The target is a DUF3791 domain-containing protein from Bacillota, possibly a single domain of a longer chain, and the binder is an antibody Fv.

Target sequence: MSEKEEILFMQTRLIRLAAEEWKLSMDKVLSLFKQAKVLDYIEKAYGIFHCEGDEAVLQDVEEYIDSKGLKIHA

Starting design: VH: QVQLQQSGPELVRPGVSVKISCKGSGYTFTNYNMHWVKQSHAKSLEWIGVFYPIVDDTNYNQKFKGRATMTVDKSSSTAYMELARLTSEDSAIYYCARGLGPHPRDRNLAYWGQGTSVTVSS VL: DIVLTQSPASLAVSLGQRATISCRASESLIKYGTNELNWFQQKPGQPPKLLISAASKLQSGVPARFIGSGSGTDFSLNIHPVEEDDTAMYFCQQAYSNRLTFGGGTKLEIK

Co-folded model of the target and the binder:
Amino acid sequence: MSEKEEILFMQTRLIRLAAEEWKLSMDKVLSLFKQAKVLDYIEKAYGIFHCEGDEAVLQDVEEYIDSKGLKIHA
Amino acid sequence: QVQLQQSGPELVRPGVSVKISCKGSGYTFTNYNMHWVKQSHAKSLEWIGVFYPIVDDTNYNQKFKGRATMTVDKSSSTAYMELARLTSEDSAIYYCARGLGPHPRDRNLAYWGQGTSVTVSS
Amino acid sequence: DIVLTQSPASLAVSLGQRATISCRASESLIKYGTNELNWFQQKPGQPPKLLISAASKLQSGVPARFIGSGSGTDFSLNIHPVEEDDTAMYFCQQAYSNRLTFGGGTKLEIK
């Protein structure tokens, strides 16, 4: 499996995990991910993230979204 | 053997800019966030901001936004902070500081530069 | 911004006694089950040195006589027994928010 495909799988898993963990609709998760450029962040940081569990990566993503001034929970 | 080496003292007049450098060694520079901190005469510490080398992005304390500019040169493992339109209230020691890990949530400032003294006098 | 209030502003402690420094946060610092409060020591002419992270986690090379405790909004740093080398400024710092803040500092002197 190529690194490109591995990155795509991680991005997809994190979208699903975020919807589940944050108790948000898929549309809301995708909107937050788009506004904060989360998919780009995961791609650029993949060398670090691929050694972590998905829950730890989600916490890092959550903190990154917060650093952009976006609220996950209204 | 993580080391952060800052540029030397600055004595400047009001209204000019100063650009402070911070060279990192003993670690992979782009895997760690770089913070900047001001320490005034009253010994108080103020966070200026952070540079995220992974995504080439910044987060600034609102108090310094528009006056402080943080950049990096990845090829030389050097971070820079430029502070514009200096007043006497900007006379302070400025530190660069690096976290313990590679993650954006890592805000534990474990490694500090030696500090750069900036004196603004008329 | 999260305000950290340290007390006392200064204290003088006899060699071998206990020094207690408190830090109170304007809001709870618990995130992901962890208290995001750090303690720093700063000796004259030196940069701050991280002593304790996560309220109570001792950093490598820091003597065990430094004990951090507390949770939520109320935290303390205890130094026992106090040694001459402990003459310094001490700061708490919150790592809870992406906008880092520090306490006002506490000056510790050895009598």

The site is a helical surface where Y41, A45, I48, F49 and Y64 offer hydrophobic contact. Beside them lie the acidic D60, E62, E63 and D66, the polar Q59 and S67, and the basic K44 and K68. Binder residues carry H: for the heavy chain or L: for the light, and target residues have no prefix. Numbering runs sequentially along each chain and follows no antibody scheme. All structures and outcomes here come from a computational model, so they are plausible predictions that have not been tested by experiment.

The first step changes heavy-chain N to D at position 31 and N to P at position 108. H:N31, in CDR-H1, only grazes I48, and H:N108, in CDR-H3, has no stable contact with the target. The modelled interface improves, and this becomes the working design. H:D31 and H:H103 now rest against I48, and H:Y52 gains a hydrogen bond to S67. H:P108 makes no lasting contact but may stiffen its loop. Neither substitution can be credited alone.

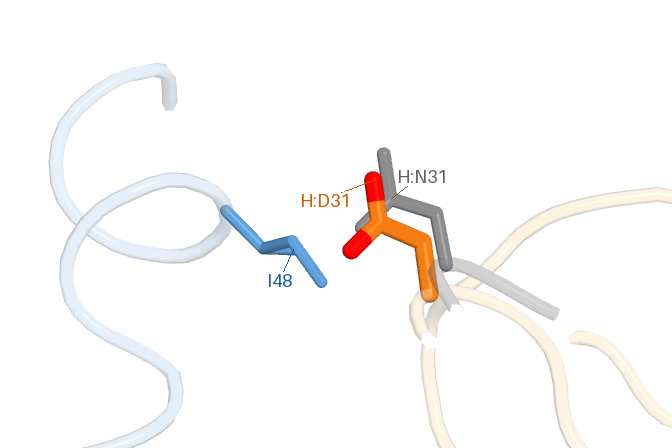
N to D at heavy position 31 beside I48, with the old side chain in gray, the new one in orange and the target in blue. Only one of the repeated predictions is pictured each time, with dashes for its possible hydrogen bonds; only those that persist from model to model count as bonds in the text.

Next, CDR-H2 takes V to P at position 55 and D to E at position 57. H:V55 lies against Y41 and Y64, while H:D57 hydrogen-bonds to Y64 and forms a salt bridge with K68. The modelled interface deteriorates sharply, so both are discarded. The new residues keep those contacts, and H:P55 adds K44, but H:Y52 loses Y64 and S67, and H:D31 loses I48. A constrained backbone or a longer acid may displace the neighbors.

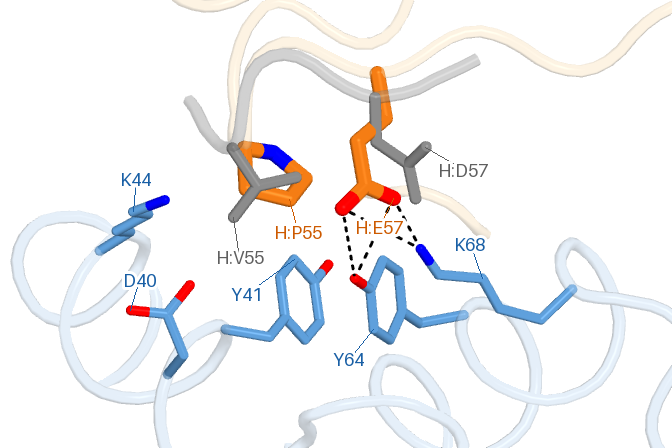
V to P at heavy position 55 and D to E at 57, with Y41, K44, Y64 and K68.

In the light chain, the following step makes K to H at position 31, Y to F at position 32 and N to Y at position 98. L:K31 pairs with the charge of E63. L:Y32 lies along Q59, E62 and E63, hydrogen-bonding to both glutamates, and L:N98 hydrogen-bonds to D66. A large deterioration follows, and the working design stands. L:H31 offers E63 a hydrogen bond in place of the salt bridge, while L:F32 and L:Y98 only pack. This acidic patch probably prefers a positive charge and hydrogen-bond donors.

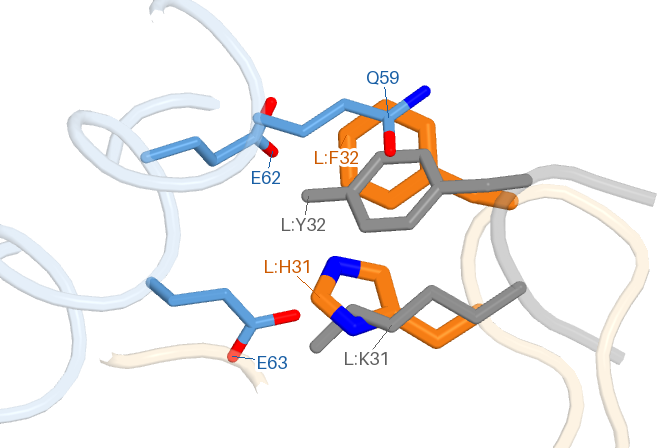
Y to F at light position 32 and K to H at 31, with Q59, E62 and E63.

The heavy chain then receives I to G at position 54, N to W at position 59 and R to I at position 105. H:I54 covers Y41, K44 and A45, and H:N59 touches S67. H:R105 forms salt bridges with the target's E52 and D60 and a hydrogen bond to the A56 backbone. The model deteriorates severely and cannot place the antibody reliably, so the set is dropped. Lost packing, added bulk and lost charge are all possible causes.

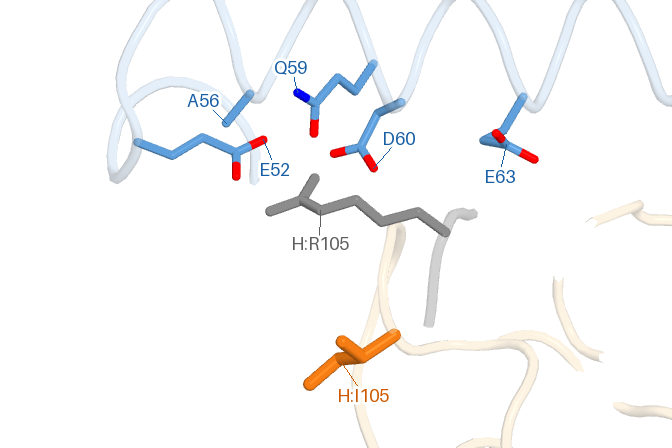
R to I at heavy position 105, laid onto the earlier design's pose, with E52, A56, D60 and E63.

Another heavy-chain step combines Y to T at position 52, V to P at position 55 and P to V at position 104. H:Y52 contacts Y64 and S67, H:V55 both target tyrosines, and H:P104 Y41 and D60. The modelled interface deteriorates, and none is kept. H:T52 no longer holds the target, H:P55 again adds K44, and H:V104 shifts to E63. With H:I54 also losing Y41 and H:D57 losing Y64, looser contact around the tyrosines is a likely cost.

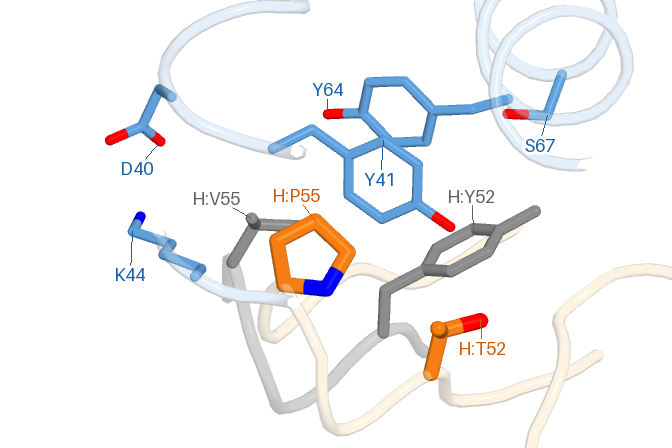
V to P at heavy position 55 and Y to T at 52, with Y41, K44, Y64 and S67.

Within CDR-H3 come H to K at position 103 and R to L at position 105. H:H103 touches I48 and hydrogen-bonds to E52 and D60, the same acids that H:R105 bridges. Here the interface deteriorates in the model, leaving the working design as it is. H:K103 merely rests on E52, and H:L105 moves to E63 and Y64. Neither replaces the polar bonds to the acids, which may explain the decline.

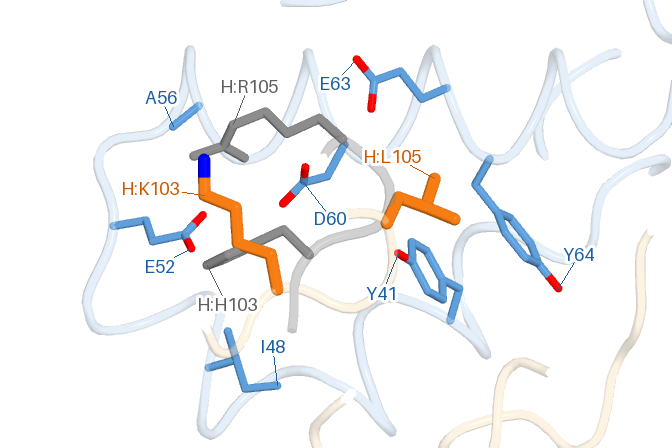
H to K at heavy position 103 and R to L at 105, with I48, E52, D60, E63 and Y64.

The next step pairs heavy-chain T to D at position 58 with light-chain K to N at position 31. H:T58 just brushes K68, and L:K31 holds its salt bridge to E63. The modelled interface deteriorates markedly, and the pair is set aside. H:D58 still only brushes K68, whereas L:N31 loses steady contact and L:Y32 loses its hydrogen bond to E63. Removing the positive charge near E63 seems the likelier cause.

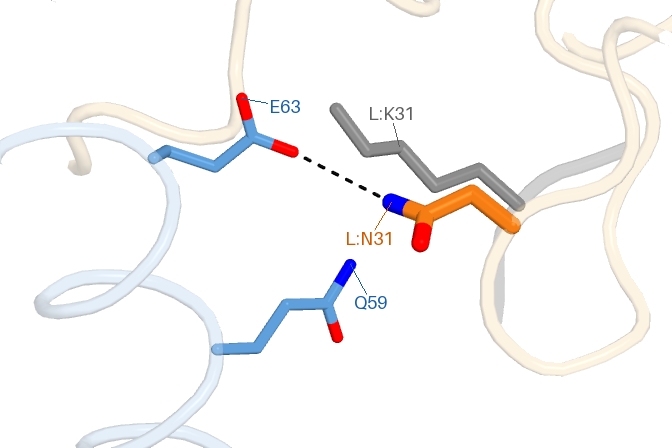
K to N at light position 31, with Q59 and E63.

Heavy-chain D to N at position 31 is then tried with light-chain N to T at position 98. H:D31 rests on I48, and L:N98 touches S67 and hydrogen-bonds to both the side chain and backbone of D66. The modelled interface holds level, so the working design is retained. H:N31 still meets I48, and L:T98 touches only S67. The bonds to D66 appear dispensable, perhaps because water can replace them, as does the charge on H:D31.

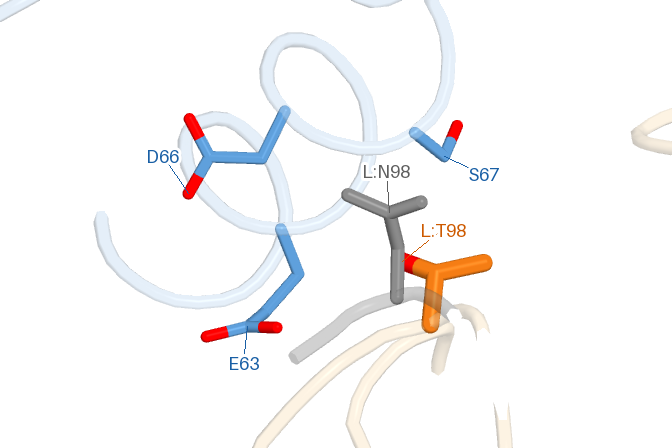
N to T at light position 98, with E63, D66 and S67.

Now the heavy chain takes D to P at position 31 and I to T at position 54, and the light chain Y to N at position 32. The old residues contact, respectively, I48, the Y41/K44/A45 patch, and Q59 with E62 and E63. The result is a deterioration, and the substitutions are dropped. H:T54 keeps the same partners, though it is more polar, while H:P31 scarcely reaches I48 and L:N32 scarcely reaches E62. Asparagine is probably too short to stand in for the tyrosine.

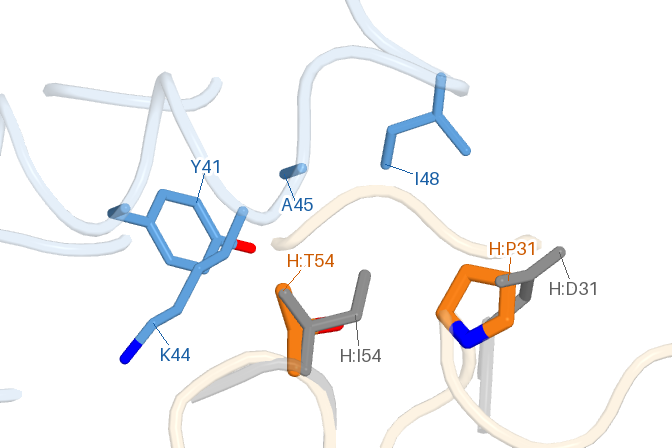
I to T at heavy position 54 and D to P at 31, with Y41, K44, A45 and I48.

Back in CDR-H2, Y to Q at position 52 accompanies V to Y at position 55. H:Y52 packs against Y64 and hydrogen-bonds to S67, and H:V55 sits against Y41 and Y64. The modelled interface deteriorates greatly, with no dependable pose, and the working design stays. A large ring may not fit where valine sat, and glutamine may fail to replace the aromatic packing, but there are no reliable contacts to check.

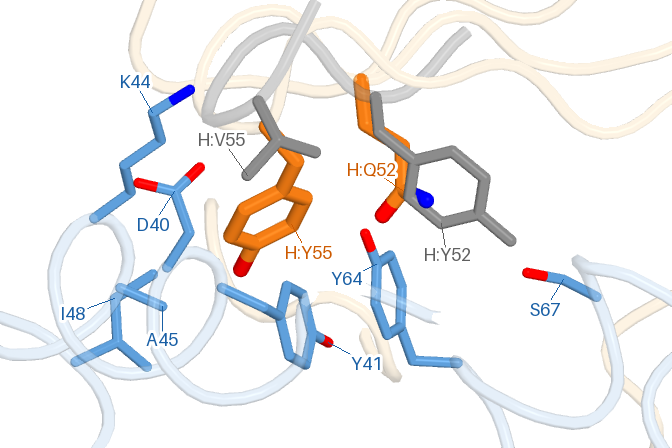
V to Y at heavy position 55 and Y to Q at 52, with Y41, K44, Y64 and S67.

A further heavy-chain step makes I to V at position 54, P to Y at position 104 and D to N at position 106. H:I54 contacts Y41, K44 and A45, H:P104 contacts Y41 and D60, and H:D106 has no steady partner. The modelled interface improves, and all three enter the working design. H:V54 keeps the same patch, while H:Y104 spreads over Y41, E63, Y64 and S67 and hydrogen-bonds to D60 through its backbone. H:Y52 gives up Y64 and S67, and H:V55 gives up Y64, so the new ring seems to take over their role. H:N106 has no steady partner either, but removes a negative charge near an acidic surface. The individual contributions remain unresolved.

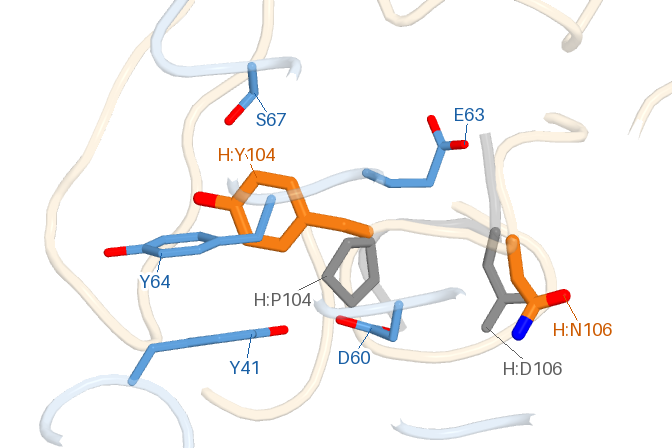
P to Y at heavy position 104 and D to N at 106, with Y41, D60, E63, Y64 and S67.

From this design, the heavy chain receives V to Q at position 54, D to R at position 57 and R to H at position 105. H:V54 covers Y41, K44 and A45, H:D57 pairs with K68, and H:R105 now simply lies against D60. The deterioration is severe, no credible pose emerges, and the set is discarded. Arginine facing K68 would be expected to repel it, though the other substitutions also remove hydrophobic or positive character where it seems to belong.

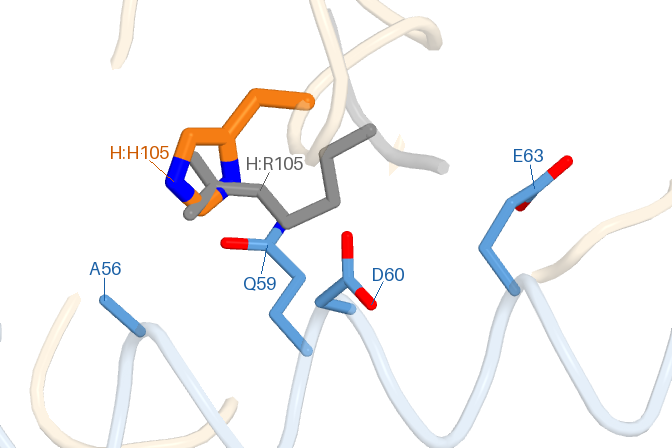
R to H at heavy position 105, with A56, Q59, D60 and E63.

The following step combines heavy-chain H to V at position 103 with light-chain Y to F at position 32 and N to D at position 98. At this stage H:H103 rests on A45 and I48, L:Y32 hydrogen-bonds to E62 and E63, and L:N98 only skims D66 and S67. The modelled interface deteriorates steeply, and nothing is carried forward. H:V103 contacts I48, F49 and D60, and H:V54 loses Y41. L:F32 keeps its packing without the hydrogen bonds, and L:D98 grazes S67. The missing hydroxyl and an extra acid near D66 are both plausible costs.

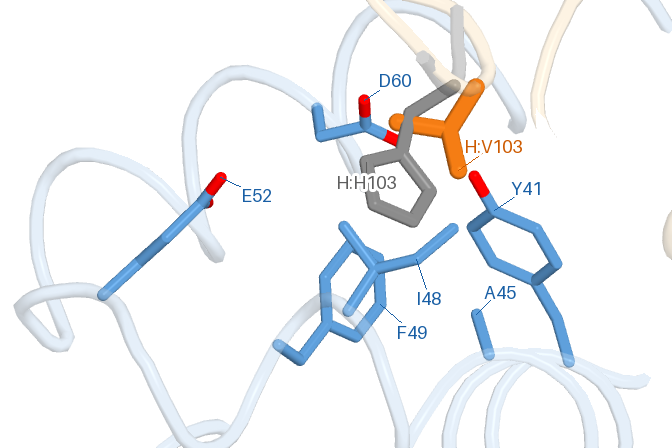
H to V at heavy position 103, with A45, I48, F49 and D60.

Heavy-chain D to N at position 31 returns, this time with light-chain E to Q at position 36. H:D31 touches I48, and L:E36 has no lasting contact. The modelled interface is essentially unchanged, and the working design remains. H:N31 keeps I48, and L:Q36 finds no steady partner. Since asparagine again serves about as well as aspartate, the first step's gain may owe more to H:P108.

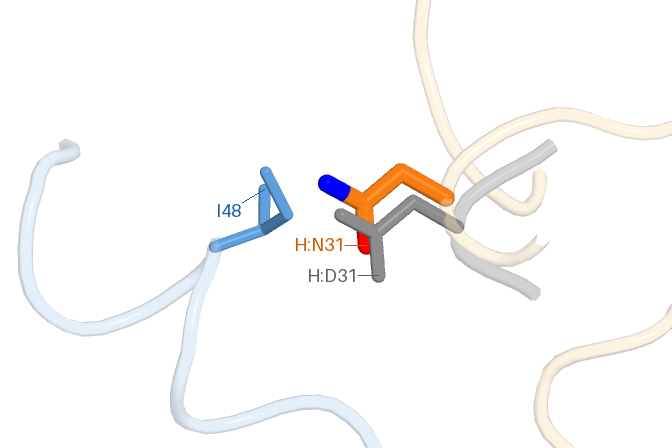
D to N at heavy position 31, with I48.

Next come heavy-chain V to I at position 55, Y to P at position 104 and R to K at position 107. H:V55 touches Y41, H:Y104 spans Y41, E63, Y64 and S67, and H:R107 has no stable partner. The modelled interface deteriorates heavily, so these are not adopted. H:I55 adds Y64 and H:K107 forms a salt bridge with E63, but H:P104 touches only D60. The gains apparently cannot offset the loss of the ring, which supports a role for H:Y104 without isolating it.

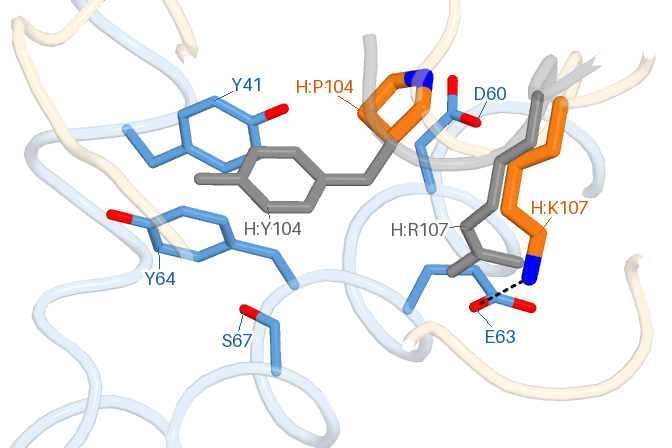
Y to P at heavy position 104 and R to K at 107, with Y41, D60, E63, Y64 and S67.

Another step makes heavy-chain D to N at position 57 and R to M at position 105, plus light-chain Y to V at position 32. H:D57 pairs with K68, H:R105 lies on D60, and L:Y32 bonds to E62 and E63. The interface deteriorates so far that the model finds no trustworthy placement, and the working design is kept. Each substitution removes a charge or hydroxyl facing a charged target residue, so the losses probably compound.

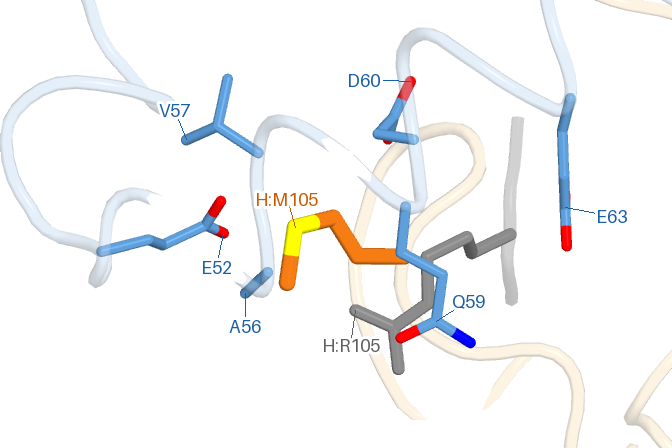
R to M at heavy position 105, with A56, Q59, D60 and E63.

The best design therefore carries H:D31, H:V54, H:Y104, H:N106 and H:P108, with the light chain unaltered. Its modelled interface is greatly improved over the start, although confidence in that interface is moderate.

Final design: VH: QVQLQQSGPELVRPGVSVKISCKGSGYTFTDYNMHWVKQSHAKSLEWIGVFYPVVDDTNYNQKFKGRATMTVDKSSSTAYMELARLTSEDSAIYYCARGLGPHYRNRPLAYWGQGTSVTVSS VL: DIVLTQSPASLAVSLGQRATISCRASESLIKYGTNELNWFQQKPGQPPKLLISAASKLQSGVPARFIGSGSGTDFSLNIHPVEEDDTAMYFCQQAYSNRLTFGGGTKLEIK

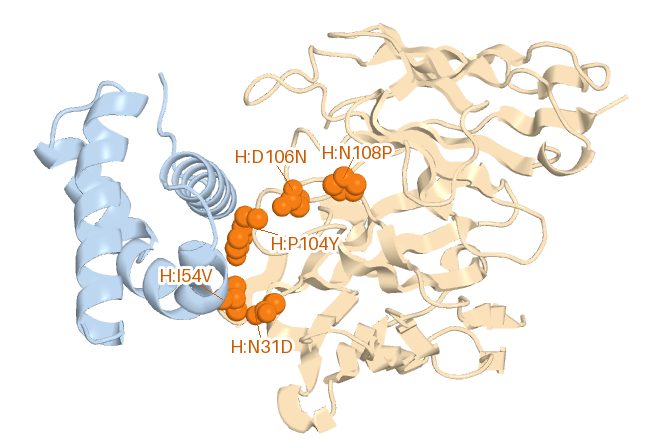
The final complex, with the target in pale blue, the binder in pale orange and the side chains that differ from the start as orange spheres.

For this target, the predictions favor an aromatic ring at H:104 reaching across Y41, E63, Y64 and S67, with compact aliphatic side chains at H:54 and H:55 against the Y41 patch. H:P102 and H:H103 cover I48, assisted by either aspartate or asparagine at H:31, and H:P108 may support the loop. The charged residues appear to want complementary partners: aspartate at H:57 for K68, arginine at H:105 near D60, lysine at L:31 for E63, and tyrosine at L:32, with its hydroxyl, for E62 and E63. Hydrogen bonds from L:98 to D66 seem optional. The predictions argue against removing or reversing the paired charges, replacing L:Y32, or putting proline or a bulky ring at H:55, though these lessons rest on substitutions made in combination.